The nanobody covered a mixed surface on its target, a glutaredoxin domain-containing protein from a hydrothermal vent metagenome. Several strands and an adjoining helix presented hydrophobic side chains, bordered by charged residues.

Target sequence: MGCSEVGGEPLAGKGLSPADIGTKVLIFGKDSCPYTTAARKDYAERGYEVEYVDVTKHADGMRMMEQFSGGRDVPVMVENLKTGAKITVGFGGT

Starting nanobody sequence: QVQLQESGGGLVQAGGSLRLSCAASGNTSSLYFLGWYRQAPGKEREFVAAIGRNGFALYADSVKGRFTISRDNAKNTVYLQMNSLKPEDTAVYYCASTDGNYWGQGTQVTVSS

Co-folded model of the target and the binder:
């Protein structure tokens, strides 16, 4: 469940590893996307320290998201894990 | 326009440490991430680390655990603490926006064995 951005071809999401293992999450989204809003609320309620970037306001955020997900659909959540990043695309059902 | 200026490079023996600084100025409100990239002679430029406005840090696998990126938003400055340096870390280090649009001049880091 998510919101799409219209744009160019996505970039591959390899070569980046989050620094921390724990309850931090980076959420790429847009303010107008209800699934982004739901994801931010859900992660915060579960005790995550949430860092949020609106990819429509920050082109560098869009490019970083494309590196992780390979696409432009929002939200994208990036969590630090011991074995690497956990990347989740979409929110709210599946 | 954004201007990025690196400092802190130099010569250091293997196992040593250096701290790089990147001062950002100009219209920085459009940037969410700032990062460090490096280029060794004869090699392509590669990602090292990036940090978001609120401190979420990202690292290339080759530097994870040895390098720490941090930022001081009051000074508009990003730091790269480089520990346990190896000769293969020798490169020109660039501060840059992660969309590739703004680059500093580069600072040389040389790690001797």
């Amino acid at each position: 469940m998510g919101c799409s951005e219209v744009g160019g071809e996505p970039l591959a999401g390899k070569g980046l590893s989050p620094a921390d293992i724990g309850t931090k999450v980076l959420i790429f989204g847009k303010d107008s996307c209800p699934y982004t809003t739901a994801a931010r609320k859900d992660y915060a309620e579960r005790g995550y320290e949430v860092e949020y970037v609106d990819v429509t306001k920050h082109a560098d955020g869009m490019r970083m998201m494309e590196q992780f997900s390979g696409g432009r659909d929002v939200p994208v959540m990036v969590e630090n894990l011991k074995t690497g990043a956990k990347i989740t695309v979409g929110f709210g059902g599946t | 326009q954004v201007q990025l200026q690196e400092s802190g490079g130099g010569l250091v023996q293997a196992g040593g440490s250096l701290r790089l600084s990147c001062a950002a100025s100009g219209n920085t409100s459009s940037l969410y991430f700032l990062g460090w990239y490096r280029q060794a002679p004869g090699k392509e430029r590669e990602f090292v680390a990036a940090i978001g406005r609120n401190g979420f840090a990202l690292y290339a696998d080759s530097v994870k655990g040895r390098f720490t990126i941090s930022r001081d938003n009051a000074k508009n400055t990003v730091y790269l603490q480089m520990n346990s340096l190896k000769p293969e870390d020798t490169a020109v280090y660039y501060c840059a926006s992660t969309d590739g649009n703004y680059w500093g001049q580069g600072t040389q880091v040389t790690v001797s064995s």

The strands contributed L26, F28, E51 and V53 of the target, and the helical region D60, G61, R63, M64 and F68, with H58 in a neighbouring loop. Residues were numbered sequentially along each chain, without an antibody numbering scheme. All structures and binding effects described here came from computation, not measurement. Each mutant was built from and compared with the best design so far, termed the reference, which was initially the starting nanobody.

## T98G and N101D

In the binder's CDR3, T98 lay against the target's M64, while N101 had no stable contact. The mutant carrying T98G and N101D was predicted to bind worse. G98 only grazed the target's D60 and M64, D101 stayed unengaged, and binder L58 lost M64, although CDR2 and the adjoining framework gained contacts. Poorer coverage of the methionine was a plausible cause, but the replacements were not separated here.

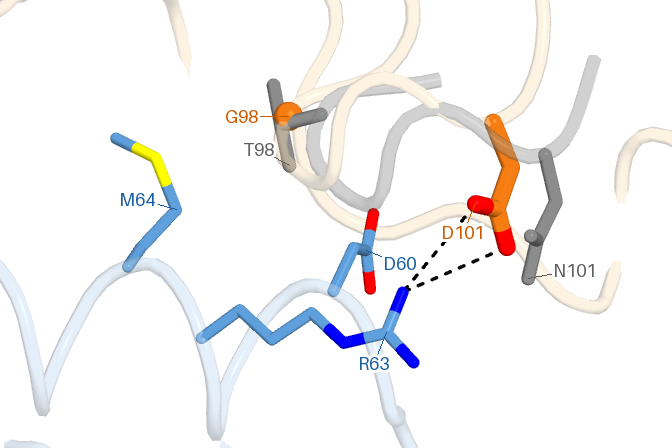
T98G and N101D near target D60, R63 and M64, with old side chains in gray, new ones in orange and target residues in blue. In every panel, a dashed line is a polar contact in that particular model; the text goes by what most predictions agree on, which may be fewer bonds.

## D99T

D99, also in CDR3, rested against the target's D60 and R63. Computed binding went down with D99T. Threonine touched the same residues, and binder F33 added packing against D60, so lost contacts did not explain the result. Removing a negative charge beside the target's arginine may have mattered.

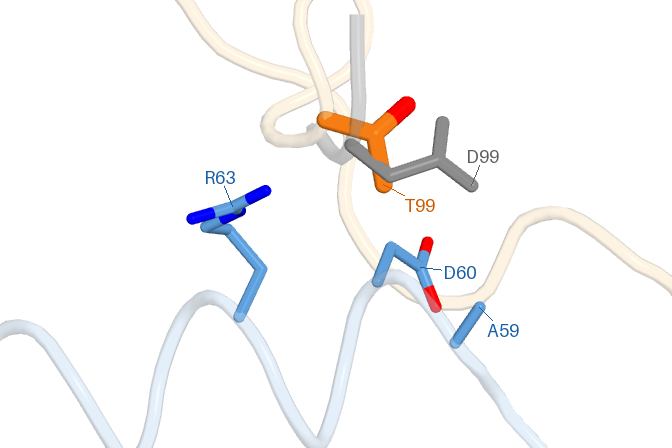
D99T beside target A59, D60 and R63.

## D99I

D99I put a hydrophobic side chain in place of the same aspartate, next to target D60 and R63. The modelled interaction became much weaker, and no reliable bound arrangement emerged. Isoleucine lacks both the charge of aspartate and the hydroxyl of threonine, and probably suited these charged neighbours less than either.

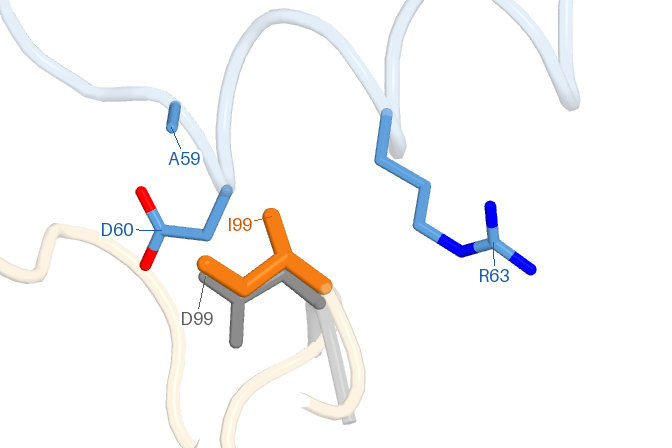
D99I with target A59, D60 and R63.

## S30E and Y32H

In CDR1, S30 only brushed the target's H58 and D60. Y32 lay against target E51, V53 and H58, and hydrogen-bonded to E51, to the Y52 backbone and, through its own backbone, to D60. Together, S30E and Y32H were predicted to be beneficial, and this mutant became the reference.

E30 formed a backbone hydrogen bond with H58, and binder L31 settled against D60. H32 kept the tyrosine's contacts except the bond to Y52. A smaller ring that could still hydrogen-bond may have let the loop sit closer, although neither replacement could be credited alone.

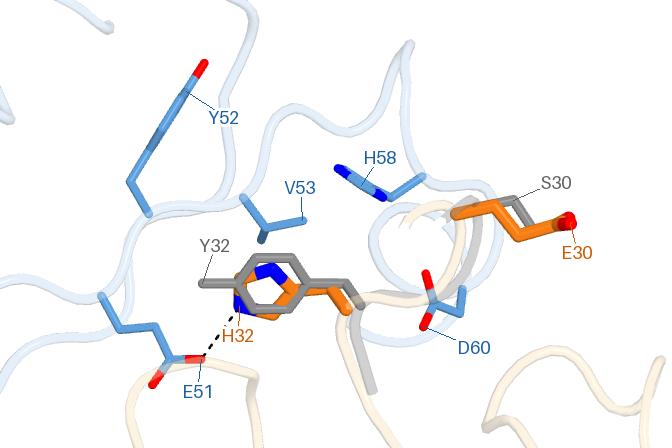
S30E and Y32H with target E51, Y52, V53, H58 and D60.

## N54W

N54 in CDR2 touched the target's E51 and bonded to it through the backbone. The N54W mutant was predicted to bind worse. Tryptophan preserved both interactions and added none, leaving no clear explanation in the contacts. A large ring may simply have had little to gain beside a carboxylate.

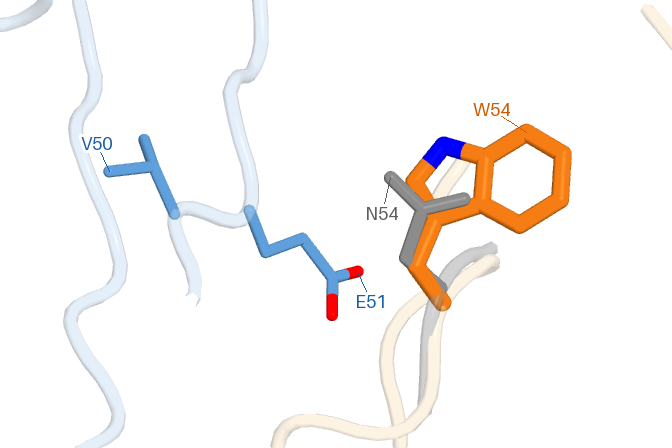
N54W next to target V50 and E51.

## L58G and Y59A

L58G and Y59A shortened adjacent CDR2 residues. L58 had contacted the target's M64 and F68, whereas Y59 had no persistent partner in this reference. Computed binding fell sharply. Neither new residue engaged the target, and despite some new contacts elsewhere, binder H32 lost E51 and L31 lost D60. Uncovering the target's F68 was a likely cost, though the tyrosine could also have supported the binder's own structure.

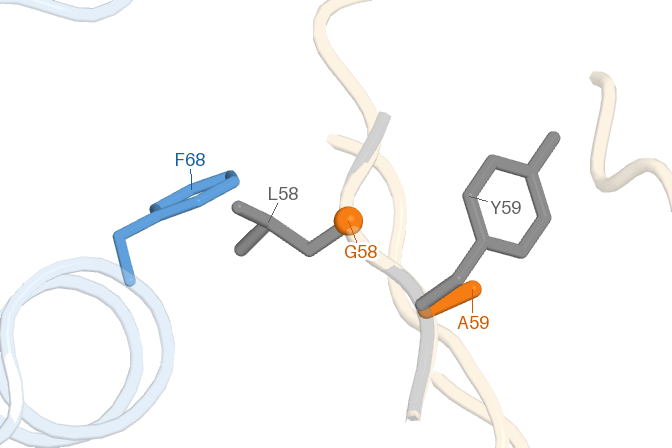
L58G and Y59A near target F68, with the earlier binder superimposed on the new pose.

## F33V

F33 in CDR1 sat among the target's L26, F28, G61 and M64, its backbone bonded to D60. F33V was predicted to be strongly deleterious, and the binder could no longer be placed with confidence. Since valine is also hydrophobic, the reach and flat shape of the phenyl ring were probably what this patch required.

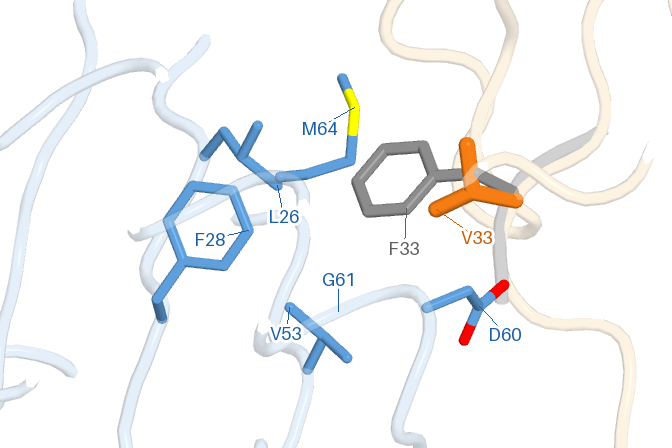
F33V, overlaid on the reference pose, among target L26, F28, V53, D60, G61 and M64.

## F33S and R53F

F33S replaced the same ring over target L26, F28, G61 and M64, while R53F changed a CDR2 residue whose backbone bonded to target E51. The modelled interaction weakened greatly, with no dependable pose. A small polar serine would presumably have left the hydrophobic patch unfilled, as valine appeared to. The effect of R53F remained unresolved.

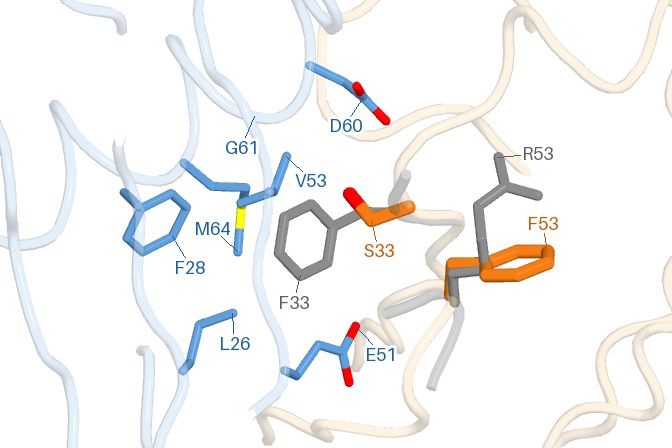
F33S and R53F, overlaid on the reference pose, with target L26, F28, E51, D60 and M64.

## F33W and L58I

Binder F33 and L58 both touched the target's M64, with F33 also reaching L26, F28 and G61, and L58 reaching F68. With F33W and L58I, the nanobody was predicted to bind far worse, and its placement was uncertain. Both replacements kept hydrophobic character, which suggested a problem of shape. The indole may have been too large, although the altered branching at binder position 58 could have contributed.

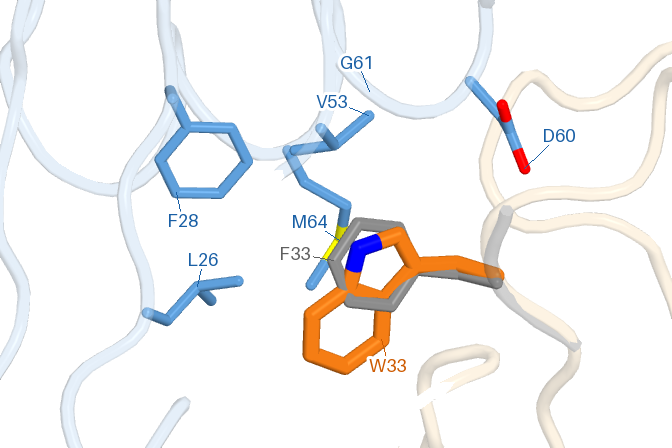
F33W, overlaid on the reference pose, against target L26, F28, V53, D60, G61 and M64.

## G55D and D99E

The backbone of G55 in CDR2 bonded to the target's E51. D99 lay against target D60 and R63, and in this reference also made a backbone hydrogen bond with R63. Combining G55D with D99E lowered computed binding greatly and gave no credible complex. An aspartate near E51 might have been repelled, or the longer glutamate might have fitted poorly beside D60.

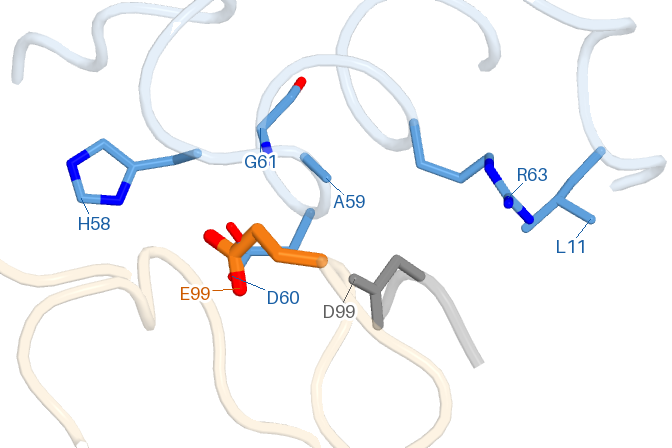
D99E, overlaid on the reference pose, near target H58, A59, D60 and R63.

## E30K and L31N

In CDR1, the backbone of E30 bonded to the target's H58, and L31 leaned on D60. The pair E30K and L31N was predicted to be highly deleterious. The binder shifted, leaving K30 only glancing contact with target K57 through D60, and N31 with H58 and D60. Charge reversal near the target's K57, loss of the leucine's packing, or both may have loosened the loop.

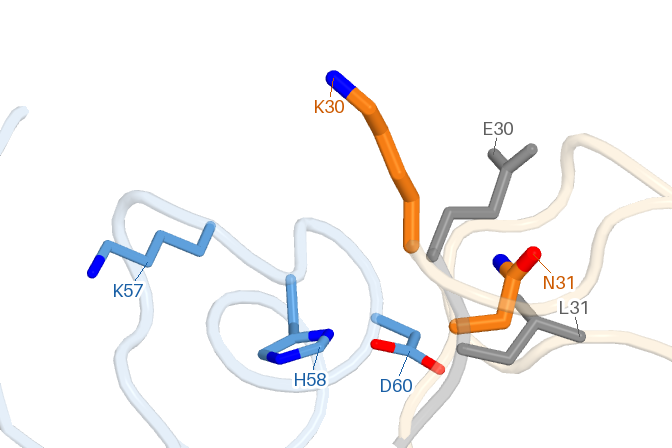
E30K and L31N with target K57, H58 and D60.

## H32Y and T98G

H32Y restored the original tyrosine where histidine contacted target E51, V53, H58 and D60, and T98G removed the side chain resting on target M64. The modelled interaction became much weaker. Y32 regained its bond to the target's Y52 backbone, but binder E30 lost its bond to H58, L31 lost D60, and G98 hardly touched the helix. The CDR1 changes fitted the idea that histidine allowed closer seating, though the glycine confounded the comparison.

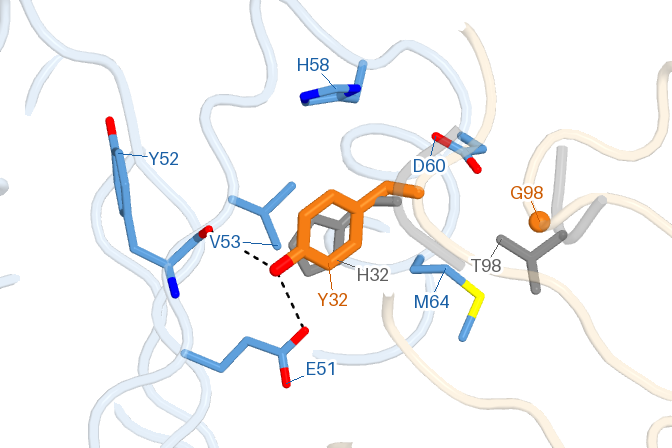
H32Y and T98G with target E51, Y52, V53, H58, D60 and M64.

## T98G

Here T98G was made alone, again removing the threonine that met the target's M64. Computed binding dropped steeply. G98 made only marginal contact with target D60 and M64, binder L58 lost M64, and F33 exchanged contact with G61 for V53. This replacement was thus sufficient for a large predicted loss, probably because threonine both covered the methionine and restrained CDR3.

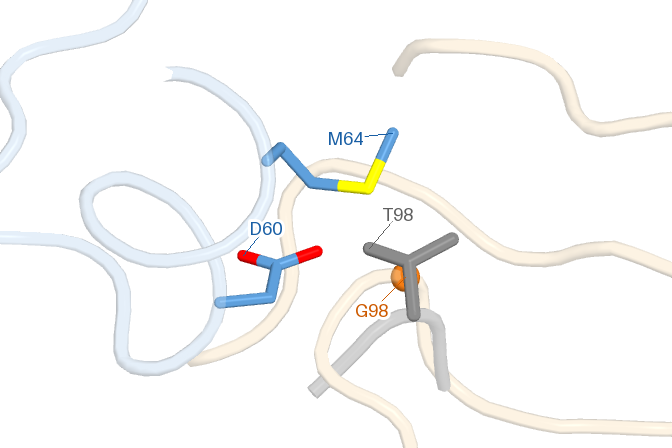
T98G beside target D60 and M64.

## F56D and D99P

F56 in CDR2 spread across the target's K24, V25, L26, E51 and V78, with a backbone bond to E51, while D99 adjoined target D60 and R63. The mutant with F56D and D99P was predicted to bind much worse and had no well-defined pose. Either replacement could have been responsible: aspartate brought charge to a largely nonpolar surface beside E51, and proline removed a charge and constrained the backbone.

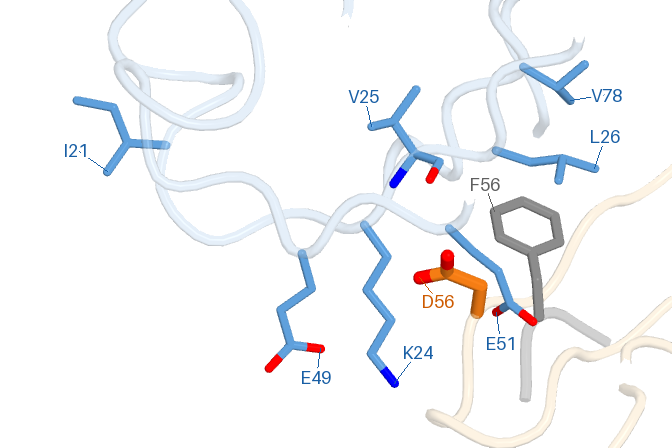
F56D with target K24, V25, L26, E51 and V78.

## L58V

L58V shortened the CDR2 side chain that lay against the target's M64 and F68. Computed binding went up, and this mutant became the reference. V58 retained F68 but released M64. In CDR3, T98 gained a hydrogen bond to the target's D60 backbone, while D99 stopped packing against R63. Valine may have been large enough to cover F68, unlike glycine, yet compact enough to let the binder settle differently on the helix.

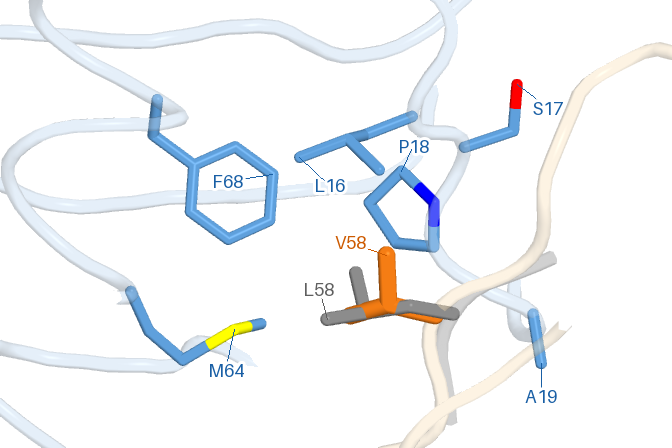
L58V with target L16, P18, M64 and F68.

## G55E and Y59S

In CDR2, G55 bonded through its backbone to the target's E51, and Y59 still lacked a lasting contact. G55E with Y59S was predicted to be deleterious. E55 kept the bond, S59 paired backbone to backbone with target S17, and binder D99 gained contact with target A59. The added contacts did not account for the decline, which may have reflected an acid placed near E51, as with G55D, or loss of the tyrosine.

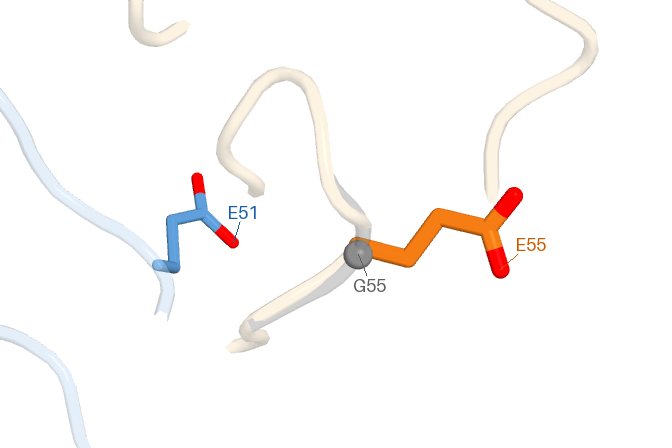
G55E next to target E51.

## H32Y and F33V

H32Y and F33V altered neighbouring CDR1 residues, the histidine at target E51, V53, H58 and D60, and the phenylalanine over L26, F28, G61 and M64. The modelled interaction was far weaker, and no trustworthy binding mode was found. F33V alone had behaved similarly, so the missing phenyl ring probably sufficed to explain this.

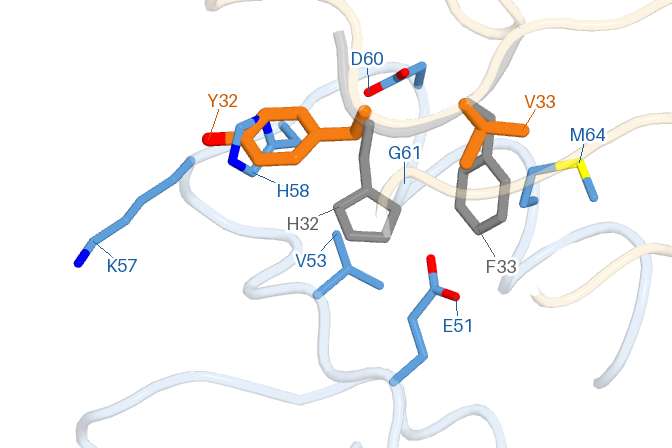
H32Y and F33V, overlaid on the reference pose, with target E51, V53, H58, D60, G61 and M64.

## What the target wanted from a binder

The best design carried S30E, Y32H and L58V. It was predicted to bind better than the starting nanobody, and its interface was modelled with moderate confidence.

Final nanobody sequence: QVQLQESGGGLVQAGGSLRLSCAASGNTSELHFLGWYRQAPGKEREFVAAIGRNGFAVYADSVKGRFTISRDNAKNTVYLQMNSLKPEDTAVYYCASTDGNYWGQGTQVTVSS

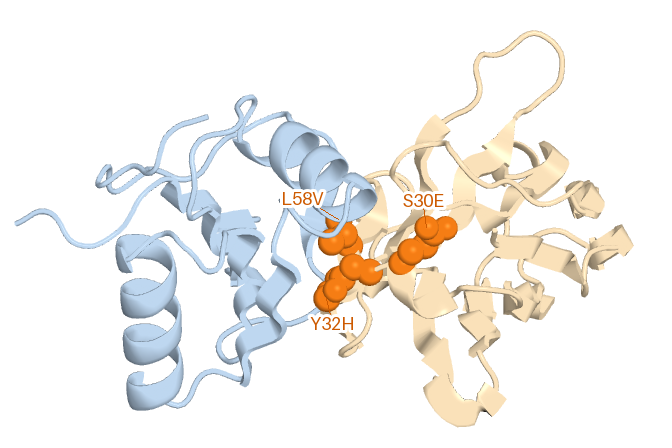
The final complex, with the target in pale blue, the binder in pale orange and the side chains that differ from the start as orange spheres.

The predictions favored phenylalanine at binder position 33, over the target's L26, F28, G61 and M64; every mutant with a smaller or larger residue there lost its pose. Binder F56 covered the neighbouring strands, although its importance was not tested in isolation. Along the target's helical region, the models preferred a compact hydrophobic valine at binder position 58 against F68, threonine over glycine at 98 against M64, and aspartate at 99 beside D60 and R63.

At the polar edge, the predictions favored binder E30 and H32 as a pair, with L31 retained, facing the target's E51, H58 and D60. Binder residues 53 to 56 held the target's E51 through their backbone. Bulk at binder position 54 and a hydrophobic residue at 99 were disfavored, as were acids at 55, though these were tested only in combination. Overall, computed binding appeared to depend more on the size and charge of each side chain than on added contacts.